Student: The target is the cupin domain of the bacterial cupin fold metalloprotein WbuC: MPDRLPGMLLCARPSLRLTMESHMKKLDVARLASLADEAAHSPRLRMNHNLHQELADPIQRLAIAMEPGTYIRPHRHLQTWELLTSLQGRFVVLNFDDEGTVIARAVLGEETSVLETPVASWHAVLSLDPGAVIFEVKHGPYAPFREEDFAPWSPAVDDVAGQQALMAWYRHAEVGQRWPGR

The starting minibinder is: MEKIKPSDIKDEQEAKRLFALYYLRIKELFEKSNSEEVEKEVEEIIYRMDELFAPFPRVRQLLRFIDFYL

This is the structural model for those sequences.
């Protein structure tokens, strides 16, 4: 019997996974501090700590440390919502319409404790504090970004001045405002 | 990657070409595997690229656009 997939045989896979994930996973205060330090010294100004063991995990859940200088290009995830909370520090989170107008704003770690961006929504994140760490939950499996997942109105990859201007704008952008440097 | 040194790169145009090749390699790694070990391998590549492109600051800063989440 070469094919044992129907219904019964996915059980063998769950038992292997349960063995690998049979303990409590913790993000201790010391680990948050070291993660923030790693991000501050990273060429990308960010570093993640995954609680999911595999990129194929149907639920991605991770901490991401990032610096105020970390550029998060406006982007979307076509297949998932994204639940966000701050573990330390503050973050501006913006949602945009297709034309780059801000349609929602929140500051995690200040007035907002937890938020969720809708499936396929254009969004961006800015750290307001050195050593900040955000926590993210979304549907897996992991999918790397494609070019069409980035907002076409955002500065080009090699436009450093535009990117710095966009990050400065993220900090104060309010609902109804549109990125003027388009 | 271990075979190329910063001094082997003759100009910024060559650095940009090499950056694009390594970035393509990173994308291919994610396409071939869903293992968390891919993320570790990619971080090692990014760390090596940072050292490799140190003489070319315009190319080096492009590393900030390599993102896996959010």
């Amino acid at each position: 019997m070469p094919d044992r997939l129907p219904g019964m045989l996915l059980c063998a896979r769950p038992s292997l996974r349960l063995t690998m994930e049979s303990h409590m996973k913790k993000l201790d205060v010391a680990r948050l501090a070291s993660l923030a330090d790693e991000a501050a010294h990273s060429p990308r100004l960010r570093m993640n700590h995954n609680l999911h063991q595999e990129l194929a995990d149907p639920i991605q859940r991770l901490a991401i440390a990032m610096e105020p200088g970390t550029y998060i290009r406006p982007h979307r995830h076509l297949q998932t919502w994204e639940l966000l909370t701050s573990l330390q520090g503050r973050f501006v989170v913006l949602n945009f319409d297709d034309e780059g107008t801000v349609i929602a704003r929140a500051v995690l770690g200040e007035e907002t404790s937890v938020l969720e961006t809708p499936v396929a929504s254009w969004h961006a994140v800015l750290s307001l504090d050195p050593g900040a760490v955000i926590f993210e939950v979304k549907h897996g499996p992991y999918a790397p970004f494609r070019e069409e997942d980035f907002a076409p109105w955002s500065p080009a990859v090699d436009d450093v001045a535009g990117q710095q201007a966009l990050m400065a704008w993220y900090r104060h952008a309010e609902v109804g405002q549109r990125w003027p440097g388009r | 990657m271990e075979k190329i040194k910063p001094s082997d790169i003759k100009d910024e145009q060559e650095a940009k070409r090499l950056f694009a090749l390594y970035y393509l390699r990173i994308k291919e790694l994610f396409e071939k595997s869903n293992s968390e070990e891919v993320e570790k391998e990619v971080e090692e590549i990014i760390y090596r690229m940072d050292e490799l492109f140190a003489p070319f600051p315009r190319v080096r800063q492009l590393l900030r656009f390599i993102d896996f989440y959010l």

All structures and outcomes here are computed, not measured.

What does R64→N + F65→G do to the binder?

Tutor: R64 rests on target L45, and F65 on target Y71, V157 and Q163. Predicted affinity increases, so this variant becomes the parent. N64 hydrogen-bonds to target R46 and the backbone of G69 and Y71, while G65 only grazes the surface. The new bonds may outweigh the lost packing, though neither change is tested alone.

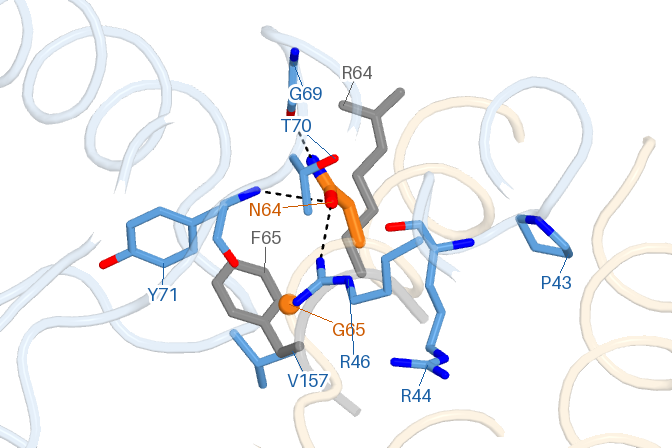
R64→N + F65→G near target R46, G69 and Y71, with old side chains gray, new ones orange and target residues blue. Here and below, any dashes link polar atoms that lie close in one sampled model; the description keeps to bonds found in a majority of the models.

Student: What about Q61→M?

Tutor: Q61 lies against target V160. Predicted affinity is about the same, and the parent stays. Methionine touches that same valine, which suggests that either side chain can supply this contact.

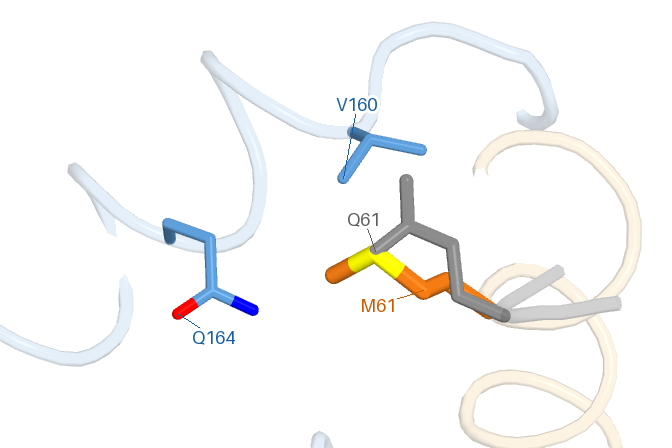
Q61→M beside target V160 and Q164.

Student: And E43→Q + L70→E?

Tutor: E43 forms a salt bridge with target R44, and L70 sits among target I64, M66, I72 and V125. The variant is far less likely to bind, by the model, and has no reliable placement. Losing the charge pair, burying a carboxylate in a greasy pocket, or both could be responsible.

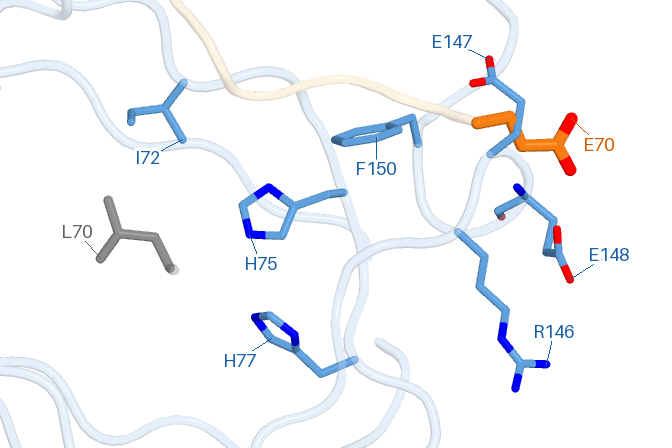
L70→E overlaid on the parent's pose, near target I72, H75 and H77.

Student: How does the binder's L62→E fare?

Tutor: That leucine touches target D158. Predicted affinity decreases sharply, and no dependable complex emerges. A likely cause is repulsion between the new glutamate and that aspartate.

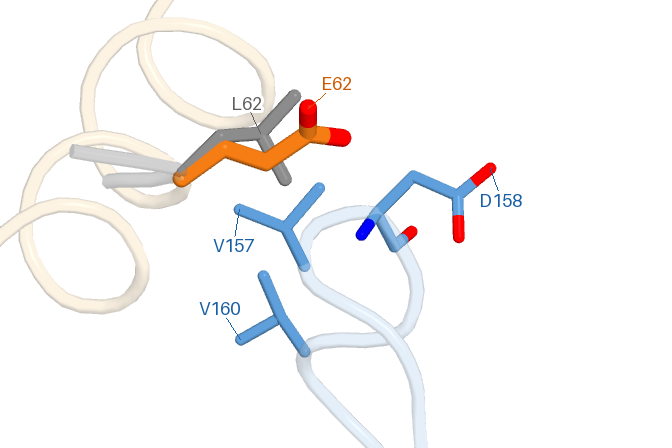
L62→E overlaid on the parent's pose, near target V157, D158 and V160.

Student: What happens with I46→L + Y69→H?

Tutor: I46 contacts target P43 and R44. Y69 lies against target N48, L62 and Y142 and hydrogen-bonds to target H52. The variant is predicted to bind more weakly. L46 retains only R44 and H69 only Y142, while binder N34 loses its backbone bond to target L55. Histidine may be too small for the site, but either change could contribute.

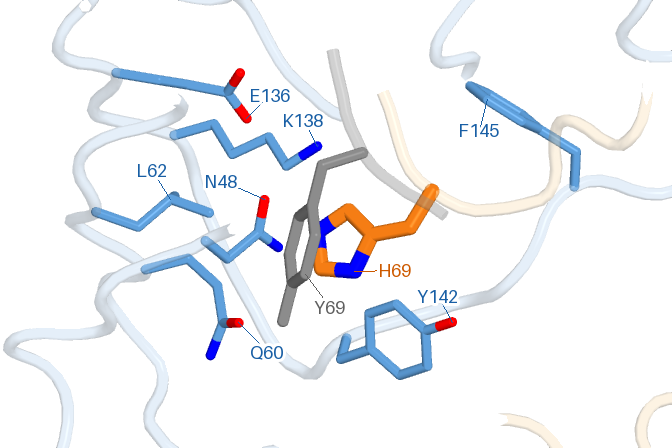
Y69→H among target N48, L62 and Y142.

Student: And N64→E?

Tutor: N64 makes those hydrogen bonds to target R46, G69 and Y71. This variant is far inferior by the score, and its position on the target is uncertain. Glutamate is longer and its side chain cannot donate hydrogen bonds, so it probably breaks the network despite the nearby arginine.

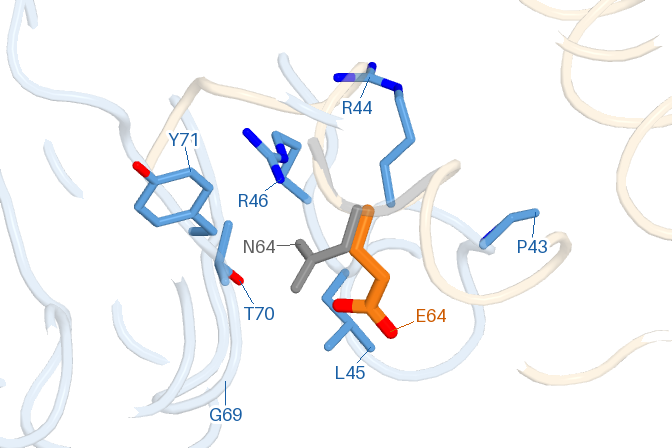
N64→E overlaid on the parent's pose, near target R46, G69 and Y71.

Student: What does F30→L + E43→A give?

Tutor: F30 nestles against target L55, Y142 and P144, and E43 pairs with target R44. Binding is much less likely, by the model, with no trustworthy arrangement. Alanine cannot form the salt bridge and leucine may cover less of the hydrophobic patch, but their effects cannot be separated.

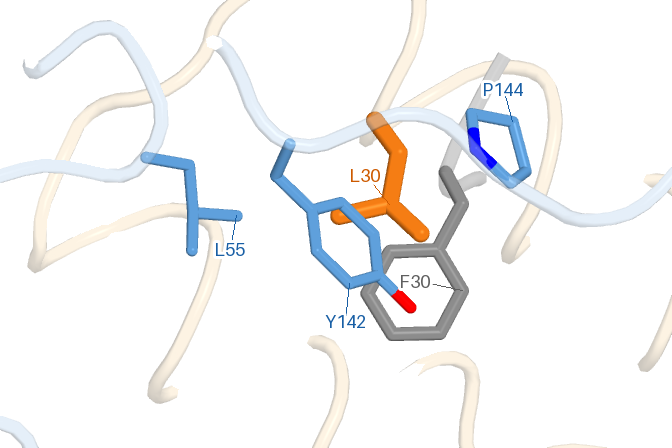
F30→L beside target L55, Y142 and P144.

Student: How about F68→L?

Tutor: F68 leans on target R44, and its backbone hydrogen-bonds to target Y142. Predicted affinity decreases. Leucine keeps the backbone bond but loses the arginine contact, perhaps because a flat aromatic ring lies better along that side chain.

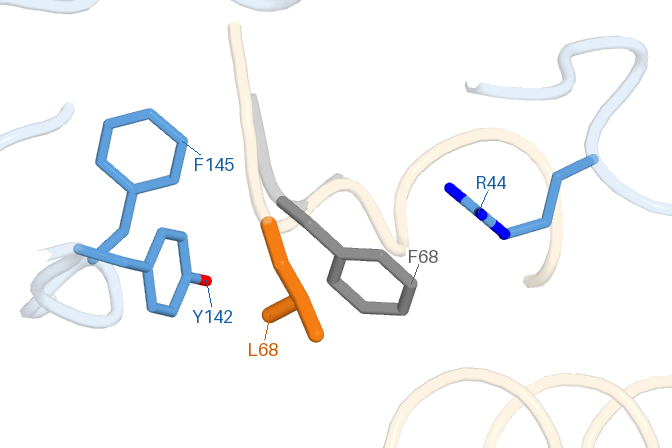
F68→L near target R44, Y142 and F145.

Student: And Q61→V + L70→S?

Tutor: Q61 touches target V160. L70 fills the hydrophobic pocket while its backbone bonds to target H75, H77, H123 and E136. The variant is inferior by the score. V61 adds target D158, but S70 trades the pocket for target H75 and F145 and keeps only the bond to H77. The vacated pocket is the likelier cause, though it is not isolated.

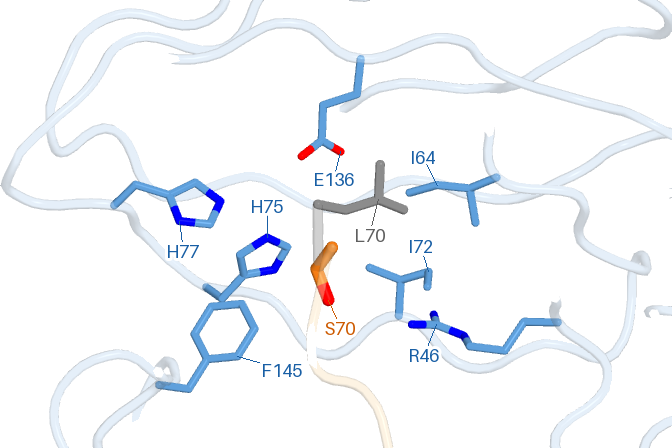
L70→S among target I64, I72, H75, H77 and F145.

Student: What comes of Y23→L + F68→T?

Tutor: Y23 contacts target V157, and F68 contacts target R44 and Y142. The variant is predicted to bind far more weakly. L23 has no stable partner, and T68 lies against target Y142, P144 and F145 without the backbone bond or the arginine contact. Binder N64 also loses a bond to target R46. Removing either ring may loosen the fit.

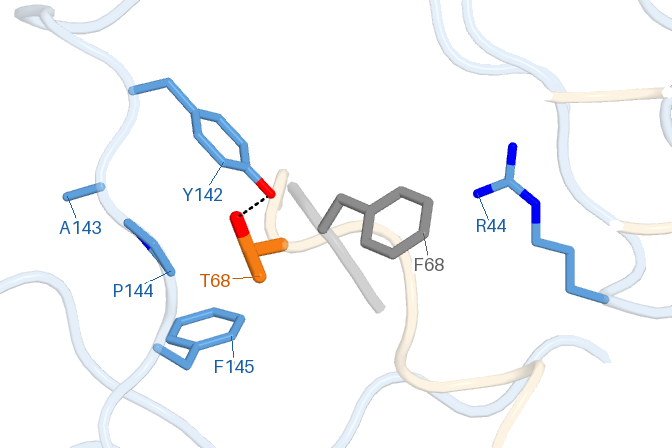
F68→T near target R44, Y142, P144 and F145.

Student: What about F19→L?

Tutor: F19 also meets target V157. Predicted affinity decreases greatly, and the model cannot place the binder reliably. One contact hardly explains so much, so the ring may also support the binder's own fold.

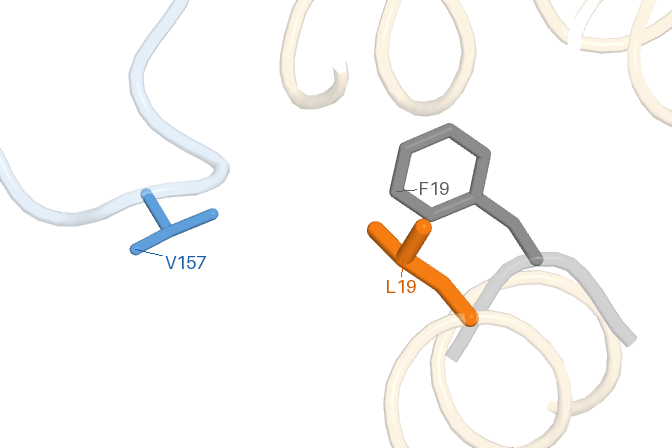
F19→L beside target V157.

Student: And Y23→V?

Tutor: Here the tyrosine against target V157 changes alone. By the score, the result is far inferior. Valine makes no lasting contact and the binder shifts, with F19 leaving target V157 and F30 leaving target Y142 and P144. The large ring seems to help seat the first helix, which also fits the earlier leucine variant.

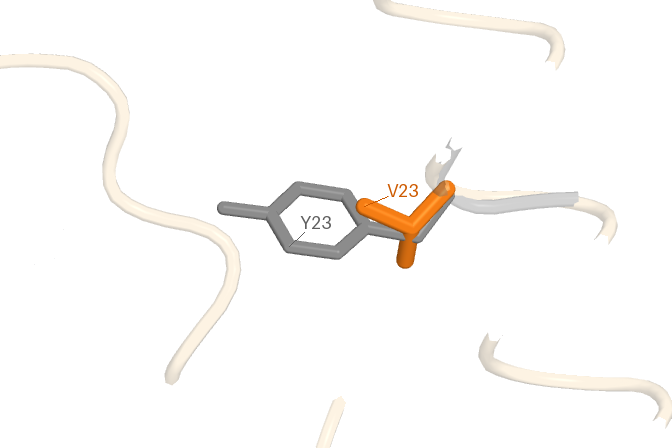
Y23→V with the parent overlaid on the new pose and no target residue close enough to draw.

Student: How does L62→F + N64→H do?

Tutor: Binder L62 touches target D158, and N64 bonds to target R46, G69 and Y71. The pair is predicted to bind much more weakly. F62 now meets target E147, while H64 sits against target F145 and F150 without the old hydrogen bonds. One or both rings may be too bulky for the original sites.

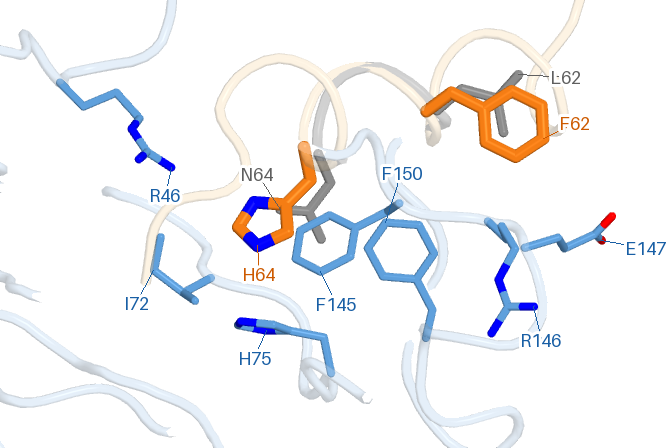
L62→F + N64→H with the parent overlaid on the new pose, near target F145, E147 and F150.

Student: What does L62→M do?

Tutor: This again replaces the leucine against target D158. The variant is predicted to bind far more tightly and becomes the parent. M62 reaches both V157 and D158 on the target, and binder D67 gains contact with target F150. A flexible, unbranched side chain probably follows this surface well, without glutamate's charge or phenylalanine's bulk.

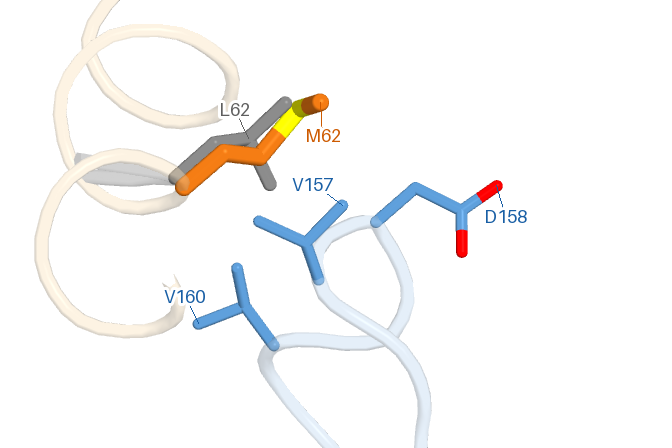
L62→M beside target V157, D158 and V160.

Student: And N34→V + D67→N?

Tutor: N34 makes backbone bonds to target L55 and A56. D67 forms a salt bridge with target R46 and contacts target R73, F145 and F150. Predicted affinity is essentially unchanged, so the parent stays. V34 now rests on target L55, Y142 and P144, and N67 loses the salt bridge but bonds to the backbone of target Y71. Gains and losses may cancel.

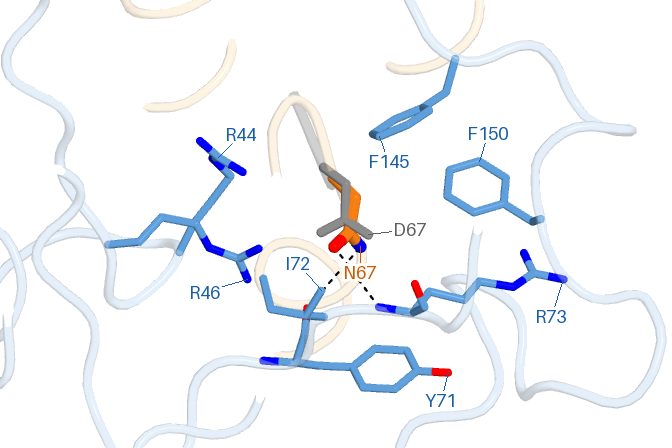
D67→N among target R46, Y71, R73, F145 and F150.

Student: What happens with E39→K + I66→G?

Tutor: E39 hydrogen-bonds to target N48 and N50, while I66 holds target R44 through packing and a backbone bond. By the model, this variant is far less likely to bind, and no credible pose appears. Lysine may disrupt the hydrogen bonds and glycine may leave the tail too floppy, but neither can be singled out.

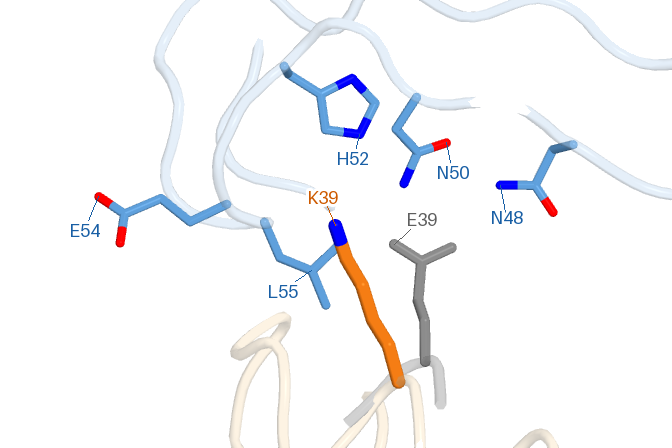
E39→K overlaid on the parent's pose, near target N48, N50 and L55.

Student: Which design is best overall?

Tutor: The one carrying L62→M + R64→N + F65→G, which is predicted to bind far more tightly than the start, with a confidently modelled interface: MEKIKPSDIKDEQEAKRLFALYYLRIKELFEKSNSEEVEKEVEEIIYRMDELFAPFPRVRQMLNGIDFYL

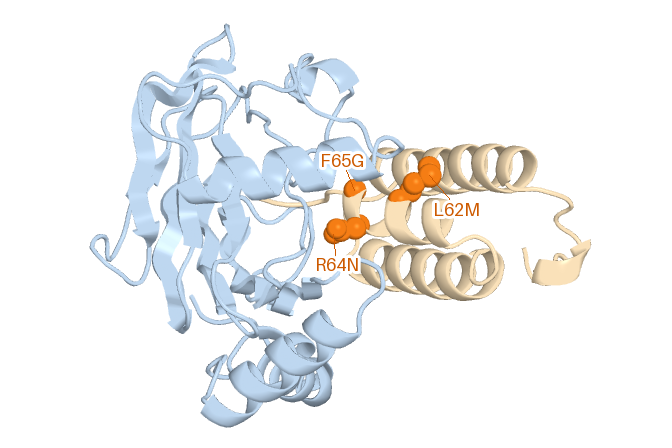
The final complex, with the target pale blue, the binder pale orange and the changed side chains as orange spheres.

Student: So what does this target want from a binder?

Tutor: The predictions favor a flexible hydrophobic methionine at binder position 62, against target V157 and D158. They also favor asparagine at 64, bonding to target R46, G69 and Y71, together with glycine at 65.

In the binder's tail, they favor aromatic F68 against target R44 and, on evidence from paired changes, a large Y69 and a pocket-filling L70. In the first helix, they favor aromatic F19 and Y23 against target V157. Binder F30, I46, I66 and the acidic E39 and E43 look worth keeping, though each changes only alongside another residue.

Binder position 61 tolerates methionine, and N34→V + D67→N is tolerated as a pair. The predictions argue against negative charge at 62 or 64, rings at both together, polar side chains at 70, and shrinking the aromatics that meet the target.